# Minibinder design against a Solanaceae DA1-like protein

The target was a DA1-like protein from the Solanaceae, possibly a single domain of it.

Target sequence: MVFVSRIALGATLAHELMHAWMRVQGYPGLSLPIEEGLSQVMAHKWLEWQSFAGDDYMKGTSDKVQFLRNLKEFLKYGIEKRHSEAYGHGFREVKWAVERYGLRYTLEHIARTRKLPE

The site was mostly helical, with nonpolar and aromatic side chains lying among charged ones. The starting design was a three-helix minibinder of 66 residues.

Starting sequence: VNEELAAIVAAIRSGKGNKKERKRYIRALFRFAMRVFDNSDDDDSKRQKKRFEEMFELLLEFDEFQ

The two are predicted to dock like this:
């Protein structure tokens, strides 16, 4: 239970960290879909980075490890399939840009242009 | 929902304060996260902490905090 709470809380913390960083930087004219999309991408990346003791095939799988994997995938799915068209679109477009160009380049491009890199 | 986290998030979302004061919100959020991960000493918690630290450092490399 505590570990389950920590994974979900970690995703929330990553999301809020991105908001906080953008508030300090003060990006004028940044659209809400891009801001929320960036924040959701950070949560999604943090979740993707999570590995558990059983991720190594040679170690096998315990009930706890399988539950944590399933929870991780459930939380990722919730981000990926958000049914809000504005925020769901923002997430997918930002995620594609981050995967293609990396987070640093994508942030710099958005800061300069208020648009995602192509 | 933890009252401390809610207060930090509310401060971030308010946008109040100069840039120095807003940087305190990021540090407060990071310290809160570190306490969450330090609350356990298992290998999963240590890896979660390390990943969050790496994420925070990526954002710091983006200039204006330097």
């Amino acid at each position: 239970m505590v570990f389950v709470s920590r994974i979900a809380l970690g995703a929330t913390l990553a999301h809020e960290l991105m908001h906080a960083w953008m508030r300090v930087q003060g990006y004028p004219g940044l659209s809400l879909p891009i801001e929320e999309g960036l924040s959701q991408v950070m949560a999604h990346k943090w979740l993707e980075w999570q590995s558990f003791a059983g991720d190594d095939y040679m170690k096998g799988t315990s009930d706890k490890v399988q539950f944590l994997r399933n929870l991780k995938e459930f939380l990722k799915y919730g981000i990926e399939k958000r049914h809000s068209e504005a925020y769901g679109h923002g997430f997918r477009e930002v995620k594609w840009a981050v995967e293609r160009y990396g987070l640093r380049y994508t942030l710099e491009h958005i800061a300069r242009t208020r648009k995602l890199p192509e | 929902v933890n009252e401390e986290l809610a207060a930090i998030v509310a401060a971030i979302r308010s946008g109040k304060g100069n840039k120095k004061e807003r940087k305190r919100y990021i540090r407060a959020l990071f310290r809160f996260a570190m306490r969450v991960f330090d609350n356990s000493d298992d290998d999963d918690s240590k890896r979660q902490k390390k990943r969050f630290e790496e994420m925070f450092e990526l954002l710091l490399e983006f200039d204006e905090f330097q």

All structures and binding effects here came from computation, not measurement. Each candidate added swaps to the working design, the best so far, and was compared with it. Swaps always refer to binder residues.

## 1. F37Y and E61Q

F37Y with E61Q was predicted to diminish binding. In helix 2, the binder's F37 had packed against target W46, whereas the more polar tyrosine lay against target R6. In helix 3, glutamine reduced a salt bridge with target R104 to a hydrogen bond. Either loss could have mattered, and neither swap was kept.

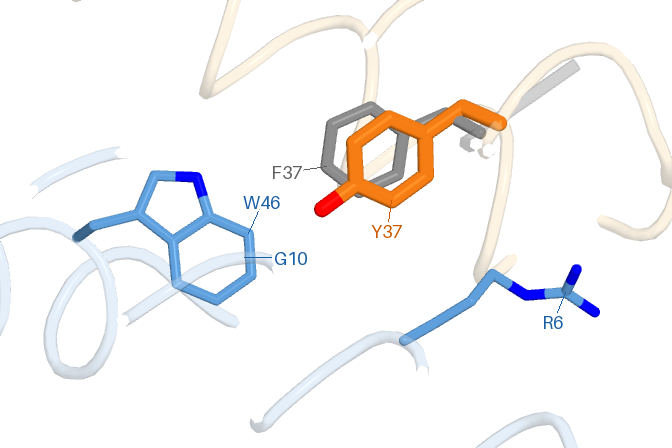
F37Y near target R6, G10 and W46, with the old side chain gray, the new one orange and target residues blue. Only one of the repeated predictions is pictured each time, with dashes for its possible hydrogen bonds; the discussion ignores those that don't recur across predictions.

## 2. F32M and F62L

The candidate carrying F32M and F62L came out behind in the prediction. The binder's F32 had rested on target L13, which the flexible methionine only grazed. Leucine at 62 retained the phenylalanine's contacts with target W21, L107 and E108. That made position 32 the likelier cause, though the swaps were not separated.

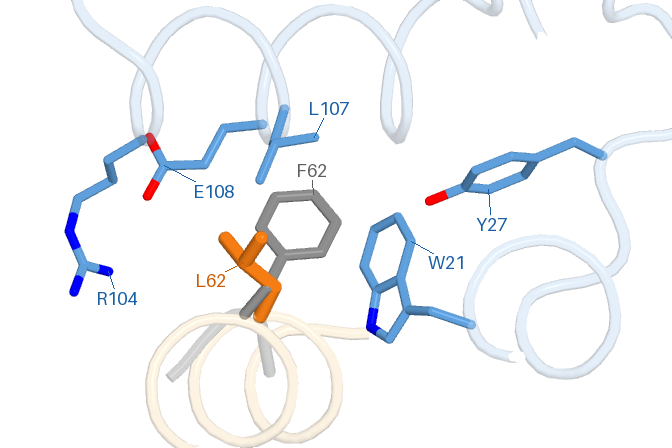
F62L among target W21, R104, L107 and E108.

## 3. I12Y and K19I

Together, I12Y and K19I were predicted to diminish binding sharply. The binder's I12, in helix 1, had packed against target H19 and A20, and its K19 against target V24. No reliable bound structure emerged for the candidate. Tyrosine may have been too bulky, or isoleucine a poor substitute for a long, charged side chain.

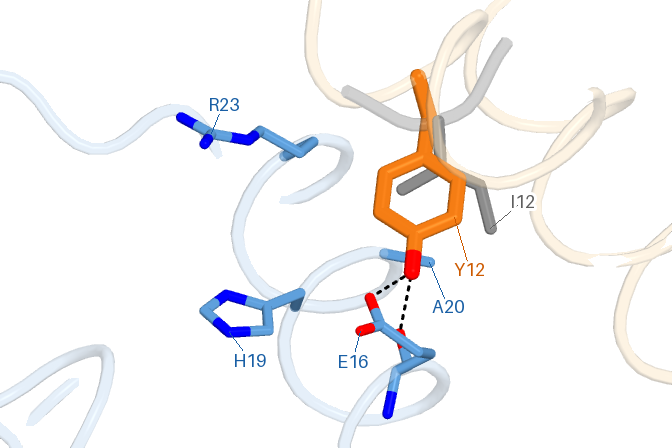
I12Y beside target E16, H19, A20 and R23.

## 4. R22H and F56Y

R22H and F56Y came out ahead in the prediction. The binder's R22 had hydrogen-bonded to the backbone of target R23 and touched target V24; histidine packed against R23 instead. Replacing a positive charge beside a target arginine may have eased repulsion. Tyrosine at 56 had less contact with target L17 than phenylalanine did, so its contacts offered no explanation. Both swaps entered the working design.

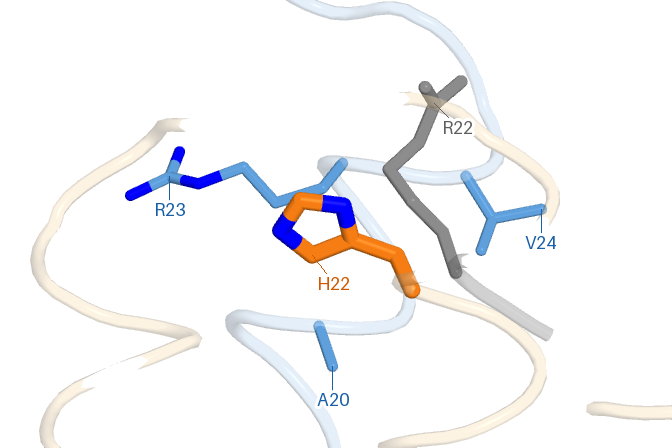
R22H next to target A20, R23 and V24.

## 5. D44E and F52T

Pairing D44E with F52T was predicted to diminish binding. The binder's F52, in helix 3, had covered a nonpolar patch of target L13, A14, L17 and W46. Threonine traded that packing for a hydrogen bond to W46, probably leaving the patch underfilled. Glutamate at 44 reached target F3, where aspartate had only skimmed the surface, but the pair was dropped.

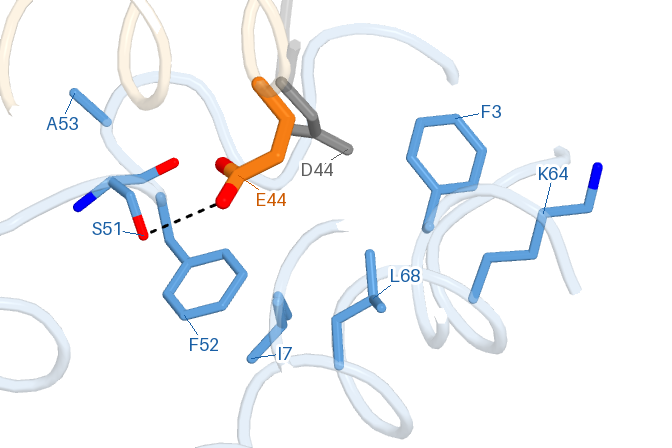
D44E near target F3, F52, K64 and L68.

## 6. Q48W and L58Q

With Q48W and L58Q, the candidate fell far behind in the prediction. The binder's Q48 had lain against target W46, and its L58 against target L103, R104 and L107. The new complex could not be modelled with confidence. Crowding by tryptophan and the loss of leucine's nonpolar packing were both plausible causes.

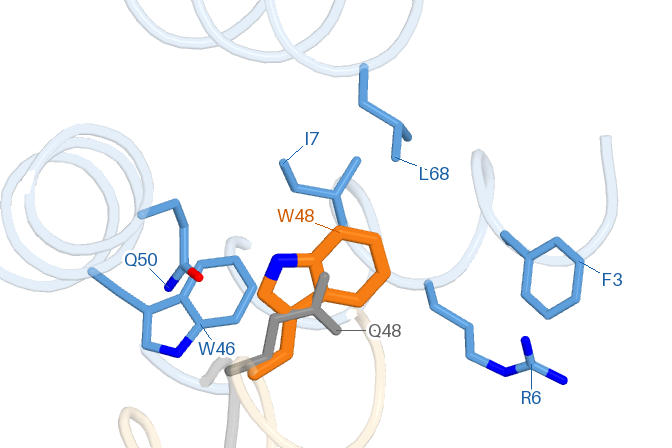
Q48W with target R6, I7 and W46.

## 7. I26E and Q48M

I26E plus Q48M left predicted binding about level. Methionine at 48 extended the glutamine's contact with target W46 to F3, R6 and I7. Glutamate at 26 still touched target A20 and W21 and reached V24, but lost L17 and brought a charge to a nonpolar surface. A gain and a loss may have cancelled, and the working design stayed as it was.

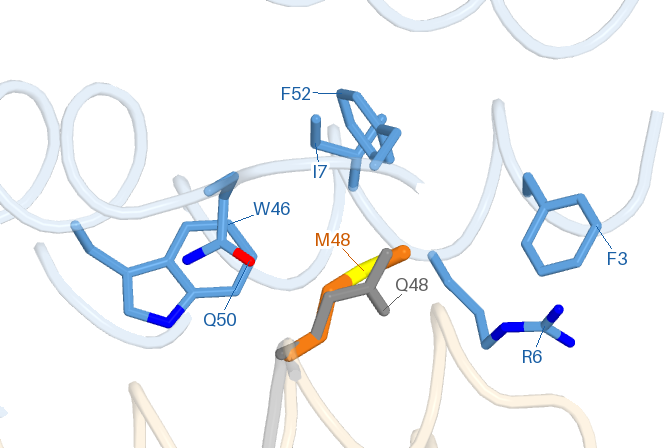
Q48M among target F3, R6, I7 and W46.

## 8. G15V and R51Q

The prediction put G15V with R51Q behind the working design. The binder's G15, in a loop, had brushed target R23, while valine made no lasting contact. Glutamine at 51 preserved the arginine's packing and backbone hydrogen bond with target W49, and added a bond to target Q50. These contacts did not explain the decline, though a branched valine may have strained a loop that suited glycine.

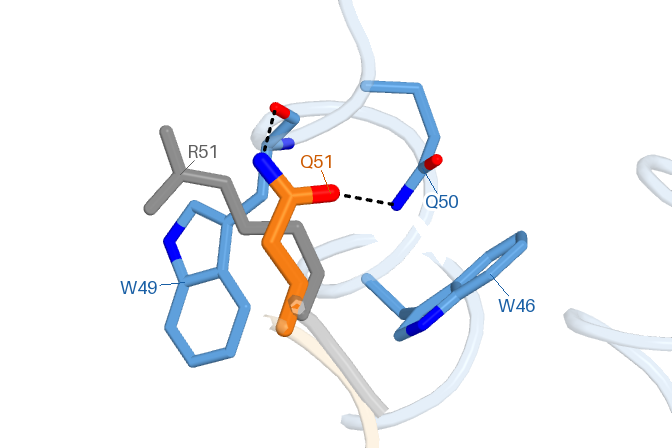
R51Q beside target W46, W49 and Q50.

## 9. Y25I and D38S

Y25I and D38S were predicted to boost binding. Neither helix 2 position had steady contact with the target before or after, so the effect was presumably indirect, perhaps through how the helices settled. Elsewhere, the binder's H22 gained target V24, its M55 gained target L17, and its S45 formed a hydrogen bond to target R6. Both swaps were carried forward.

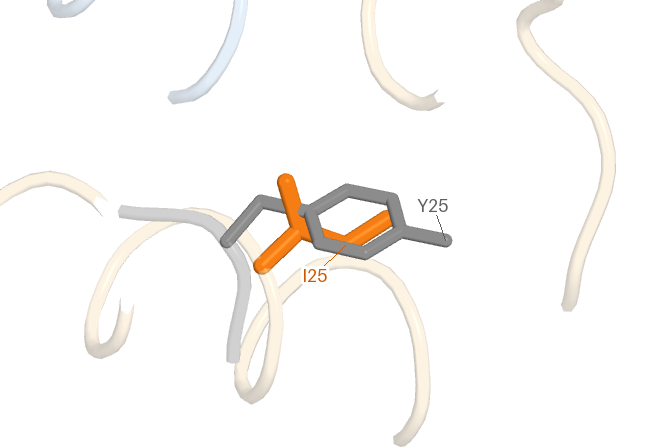
Y25I, with no target residue close enough to be drawn.

## 10. F52K and L59V

A large drop in predicted binding followed F52K and L59V. The binder's F52 had covered the patch around target L13 and W46, while its L59 had packed against target L17, M18 and W21. No dependable binding arrangement was found. Lysine would put a charge on a greasy surface, and valine has less reach than leucine and suits helices less well.

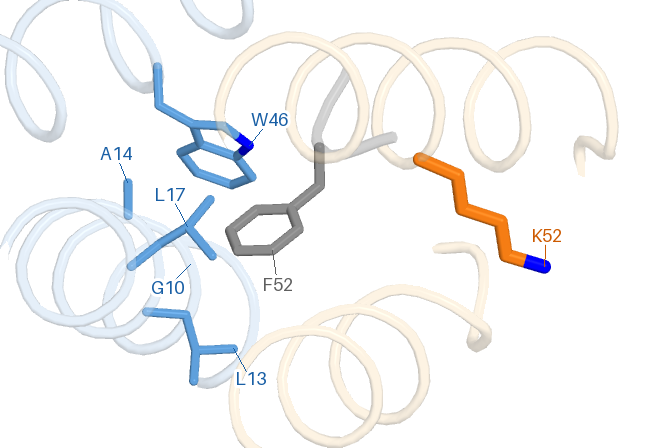
F52K laid onto the earlier design's pose, with target L13, A14, L17 and W46.

## 11. V9R and L29T

V9R with L29T came out behind in the prediction. Arginine at 9 kept the valine's contact with target E16 and added a salt bridge. The binder's L29 had packed against target E16 and L17, whereas threonine touched L13 and L17. The smaller, polar side chain may have cost more than the bridge returned, particularly as the binder's R13 had paired with E16 from the start.

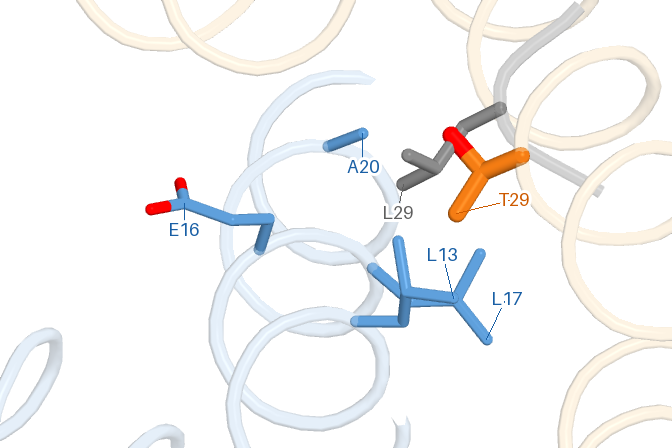
L29T near target L13, E16, L17 and A20.

## 12. Q48M and F62L

Combining Q48M and F62L was predicted to boost binding. Methionine gave up the glutamine's hydrogen bond to target R6 but packed against R6, I7 and W46, a surface that seemed to suit a flexible, nonpolar chain. Leucine at 62 stayed on target W21 and exchanged L107 and E108 for R104.

Both swaps joined the working design. Each had appeared earlier without a predicted gain, suggesting that I26E and F32M had been liabilities, although the surrounding design had also changed.

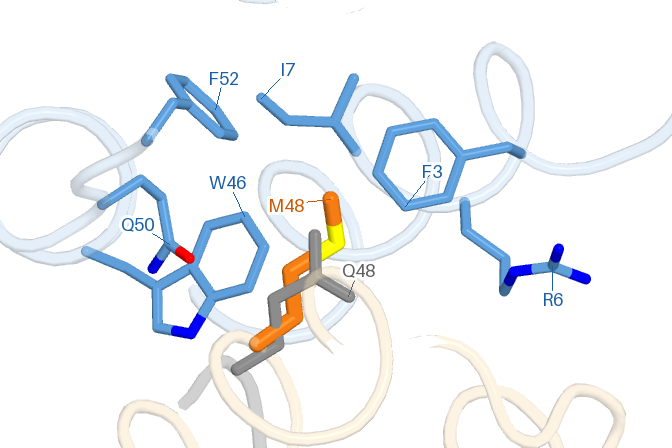
Q48M beside target R6, I7, W46 and Q50.

## 13. G15E and F52K

G15E and F52K put the candidate far behind in the prediction, with no trustworthy bound structure. The binder lost both the loop glycine near target R23 and the ring covering target L13, A14, L17 and W46. F52K had now accompanied a steep decline with different partners, pointing to lysine as a poor match for that patch.

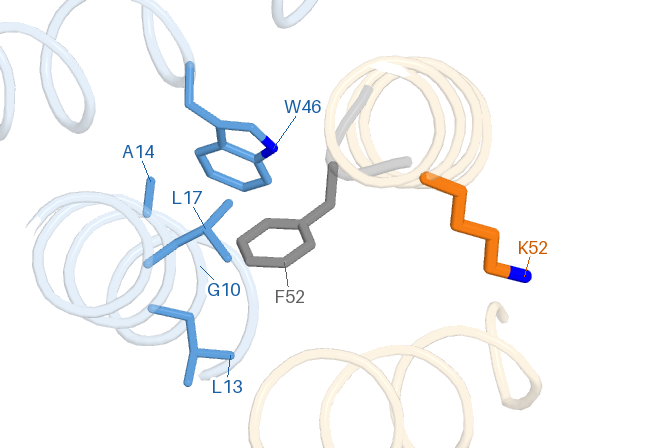
F52K placed on the earlier design's pose, among target G10, L13, L17 and W46.

## 14. I26M and D63A

I26M with D63A was predicted to diminish binding greatly. Methionine touched the same target residues as isoleucine had: L17, A20, W21 and V24. Alanine at 63 lost the aspartate's hydrogen bond and packing with target Q25. That was the clearest local loss, though the more flexible methionine may also have fitted less snugly.

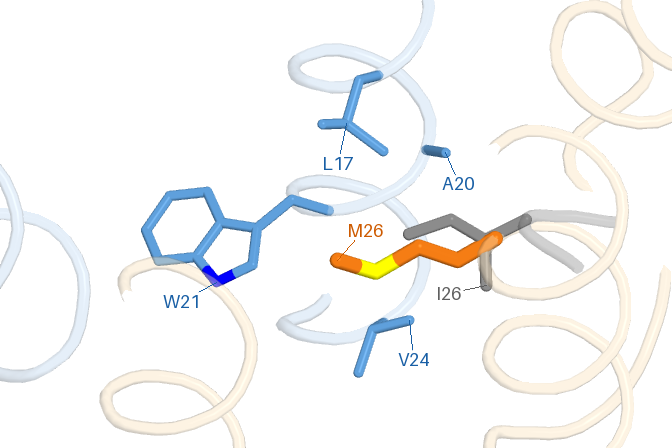
I26M against target L17, A20, W21 and V24.

## 15. F52H and L59W

The F52H and L59W candidate came out far behind in the prediction and could not be placed confidently on the target. Histidine kept a ring at 52, but a smaller, more polar one for the patch around target L13 and W46. Tryptophan may have overfilled the space where the binder's L59 had met target L17 and W21.

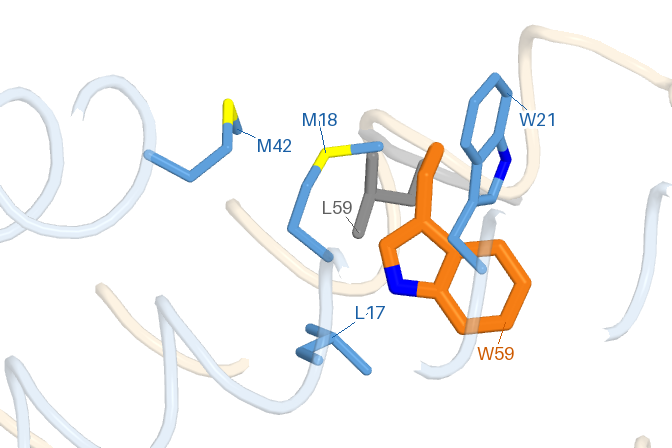
L59W with target L17, M18, W21 and M42.

## 16. S45A and R47S

Predicted binding hardly moved with S45A and R47S. Alanine replaced the serine's hydrogen bond to target R6 with packing, while the binder's V36 backbone and N39 picked up bonds to R6, perhaps compensating. Position 47 only skirted the loop around target Q50 and S51 with either side chain. The swaps were not kept.

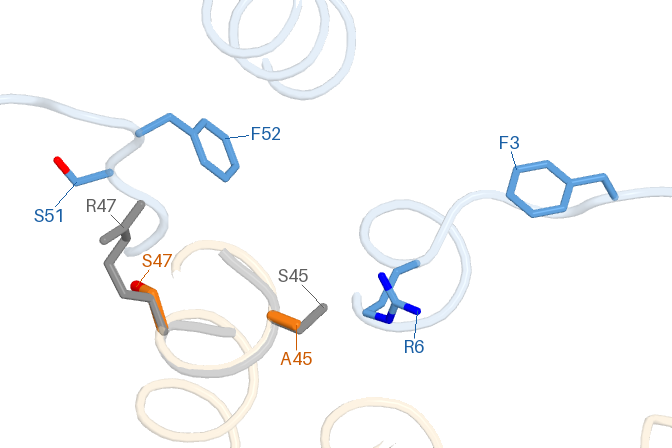
R47S and S45A near target F3, R6, S51 and F52.

## 17. E54Q and Q66W

E54Q and Q66W came out roughly even with the working design in the prediction. Glutamine at 54 settled against target W49, which glutamate had only brushed. The binder's terminal Q66 had grazed target Q25, whereas tryptophan spread over target W21, Y27, L107, E108 and A111. Ordering a mobile chain end may have offset the extra packing, and neither swap was adopted.

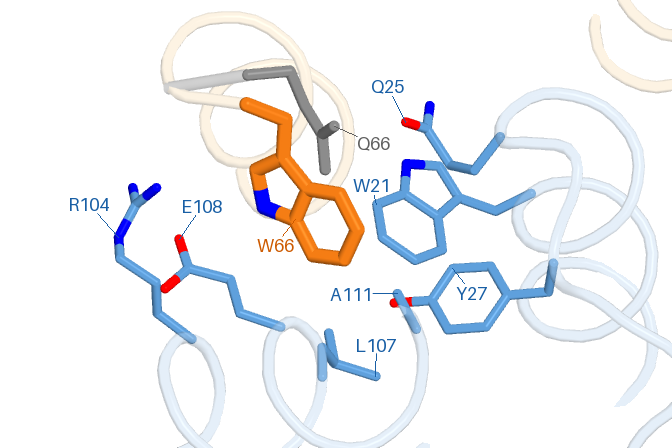
Q66W among target W21, Y27, L107, E108 and A111.

## 18. F37Q and Y56Q

F37Q and Y56Q were predicted to diminish binding severely. The binder's F37 had packed against target G10 and W46, and its Y56 against target L17. With both rings replaced by polar glutamines, no convincing complex was obtained. Lost nonpolar packing, at the interface or within the binder, was a plausible cause.

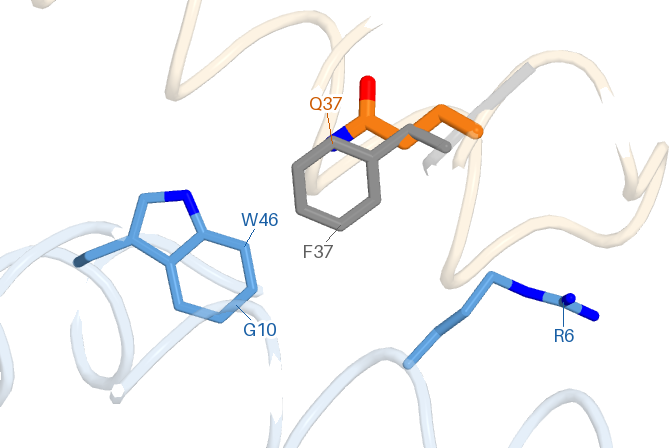
F37Q laid onto the earlier design's pose, with target R6, G10 and W46.

## The final design

The best design was candidate 12, carrying R22H, Y25I, D38S, Q48M, F56Y and F62L. It came out far ahead of the start in the prediction, with a confidently modelled interface.

Final sequence: VNEELAAIVAAIRSGKGNKKEHKRIIRALFRFAMRVFSNSDDDDSKRMKKRFEEMYELLLELDEFQ

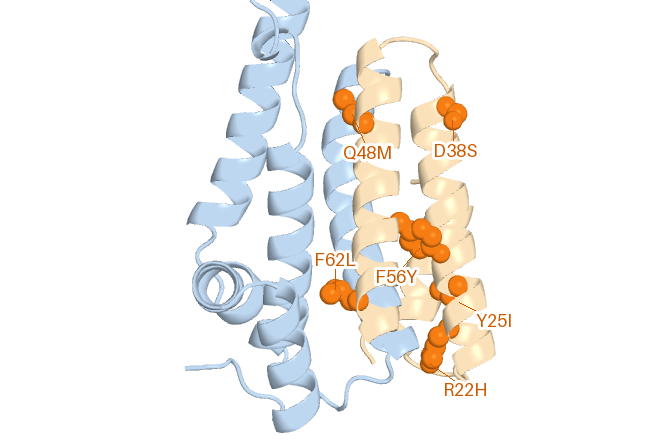
The whole final complex, with the target pale blue, the binder pale orange and side chains that differ from the start as orange spheres.

## What the predictions favored

Since swaps came in pairs, preferences at single positions remained inferences. The predictions favored a nonpolar face on binder helices 2 and 3, covering target L13, L17, W21 and W46. Phenylalanine at binder position 52 had the strongest support, as every candidate with a polar or charged replacement fell behind. The best design also retained F32 against target L13, F37 against W46, and medium-sized aliphatic side chains at 26, 29 and 59 around L17. Its M55 and L58 packed against target W49.

Toward the edges, the predictions favored binder M48 against target R6, I7 and W46, together with L62 against target W21 and R104. Binder H22 sat beside target R23, and polar contacts linked binder R13 to target E16 and binder D63 to target Q25.

The changes to avoid, by these predictions, were polar or charged replacements on the nonpolar face, large aromatics at binder positions 12, 48 or 59, and loss of the loop glycine at 15. An added salt bridge or broader packing at the binder's tip did not by itself ensure better predicted binding.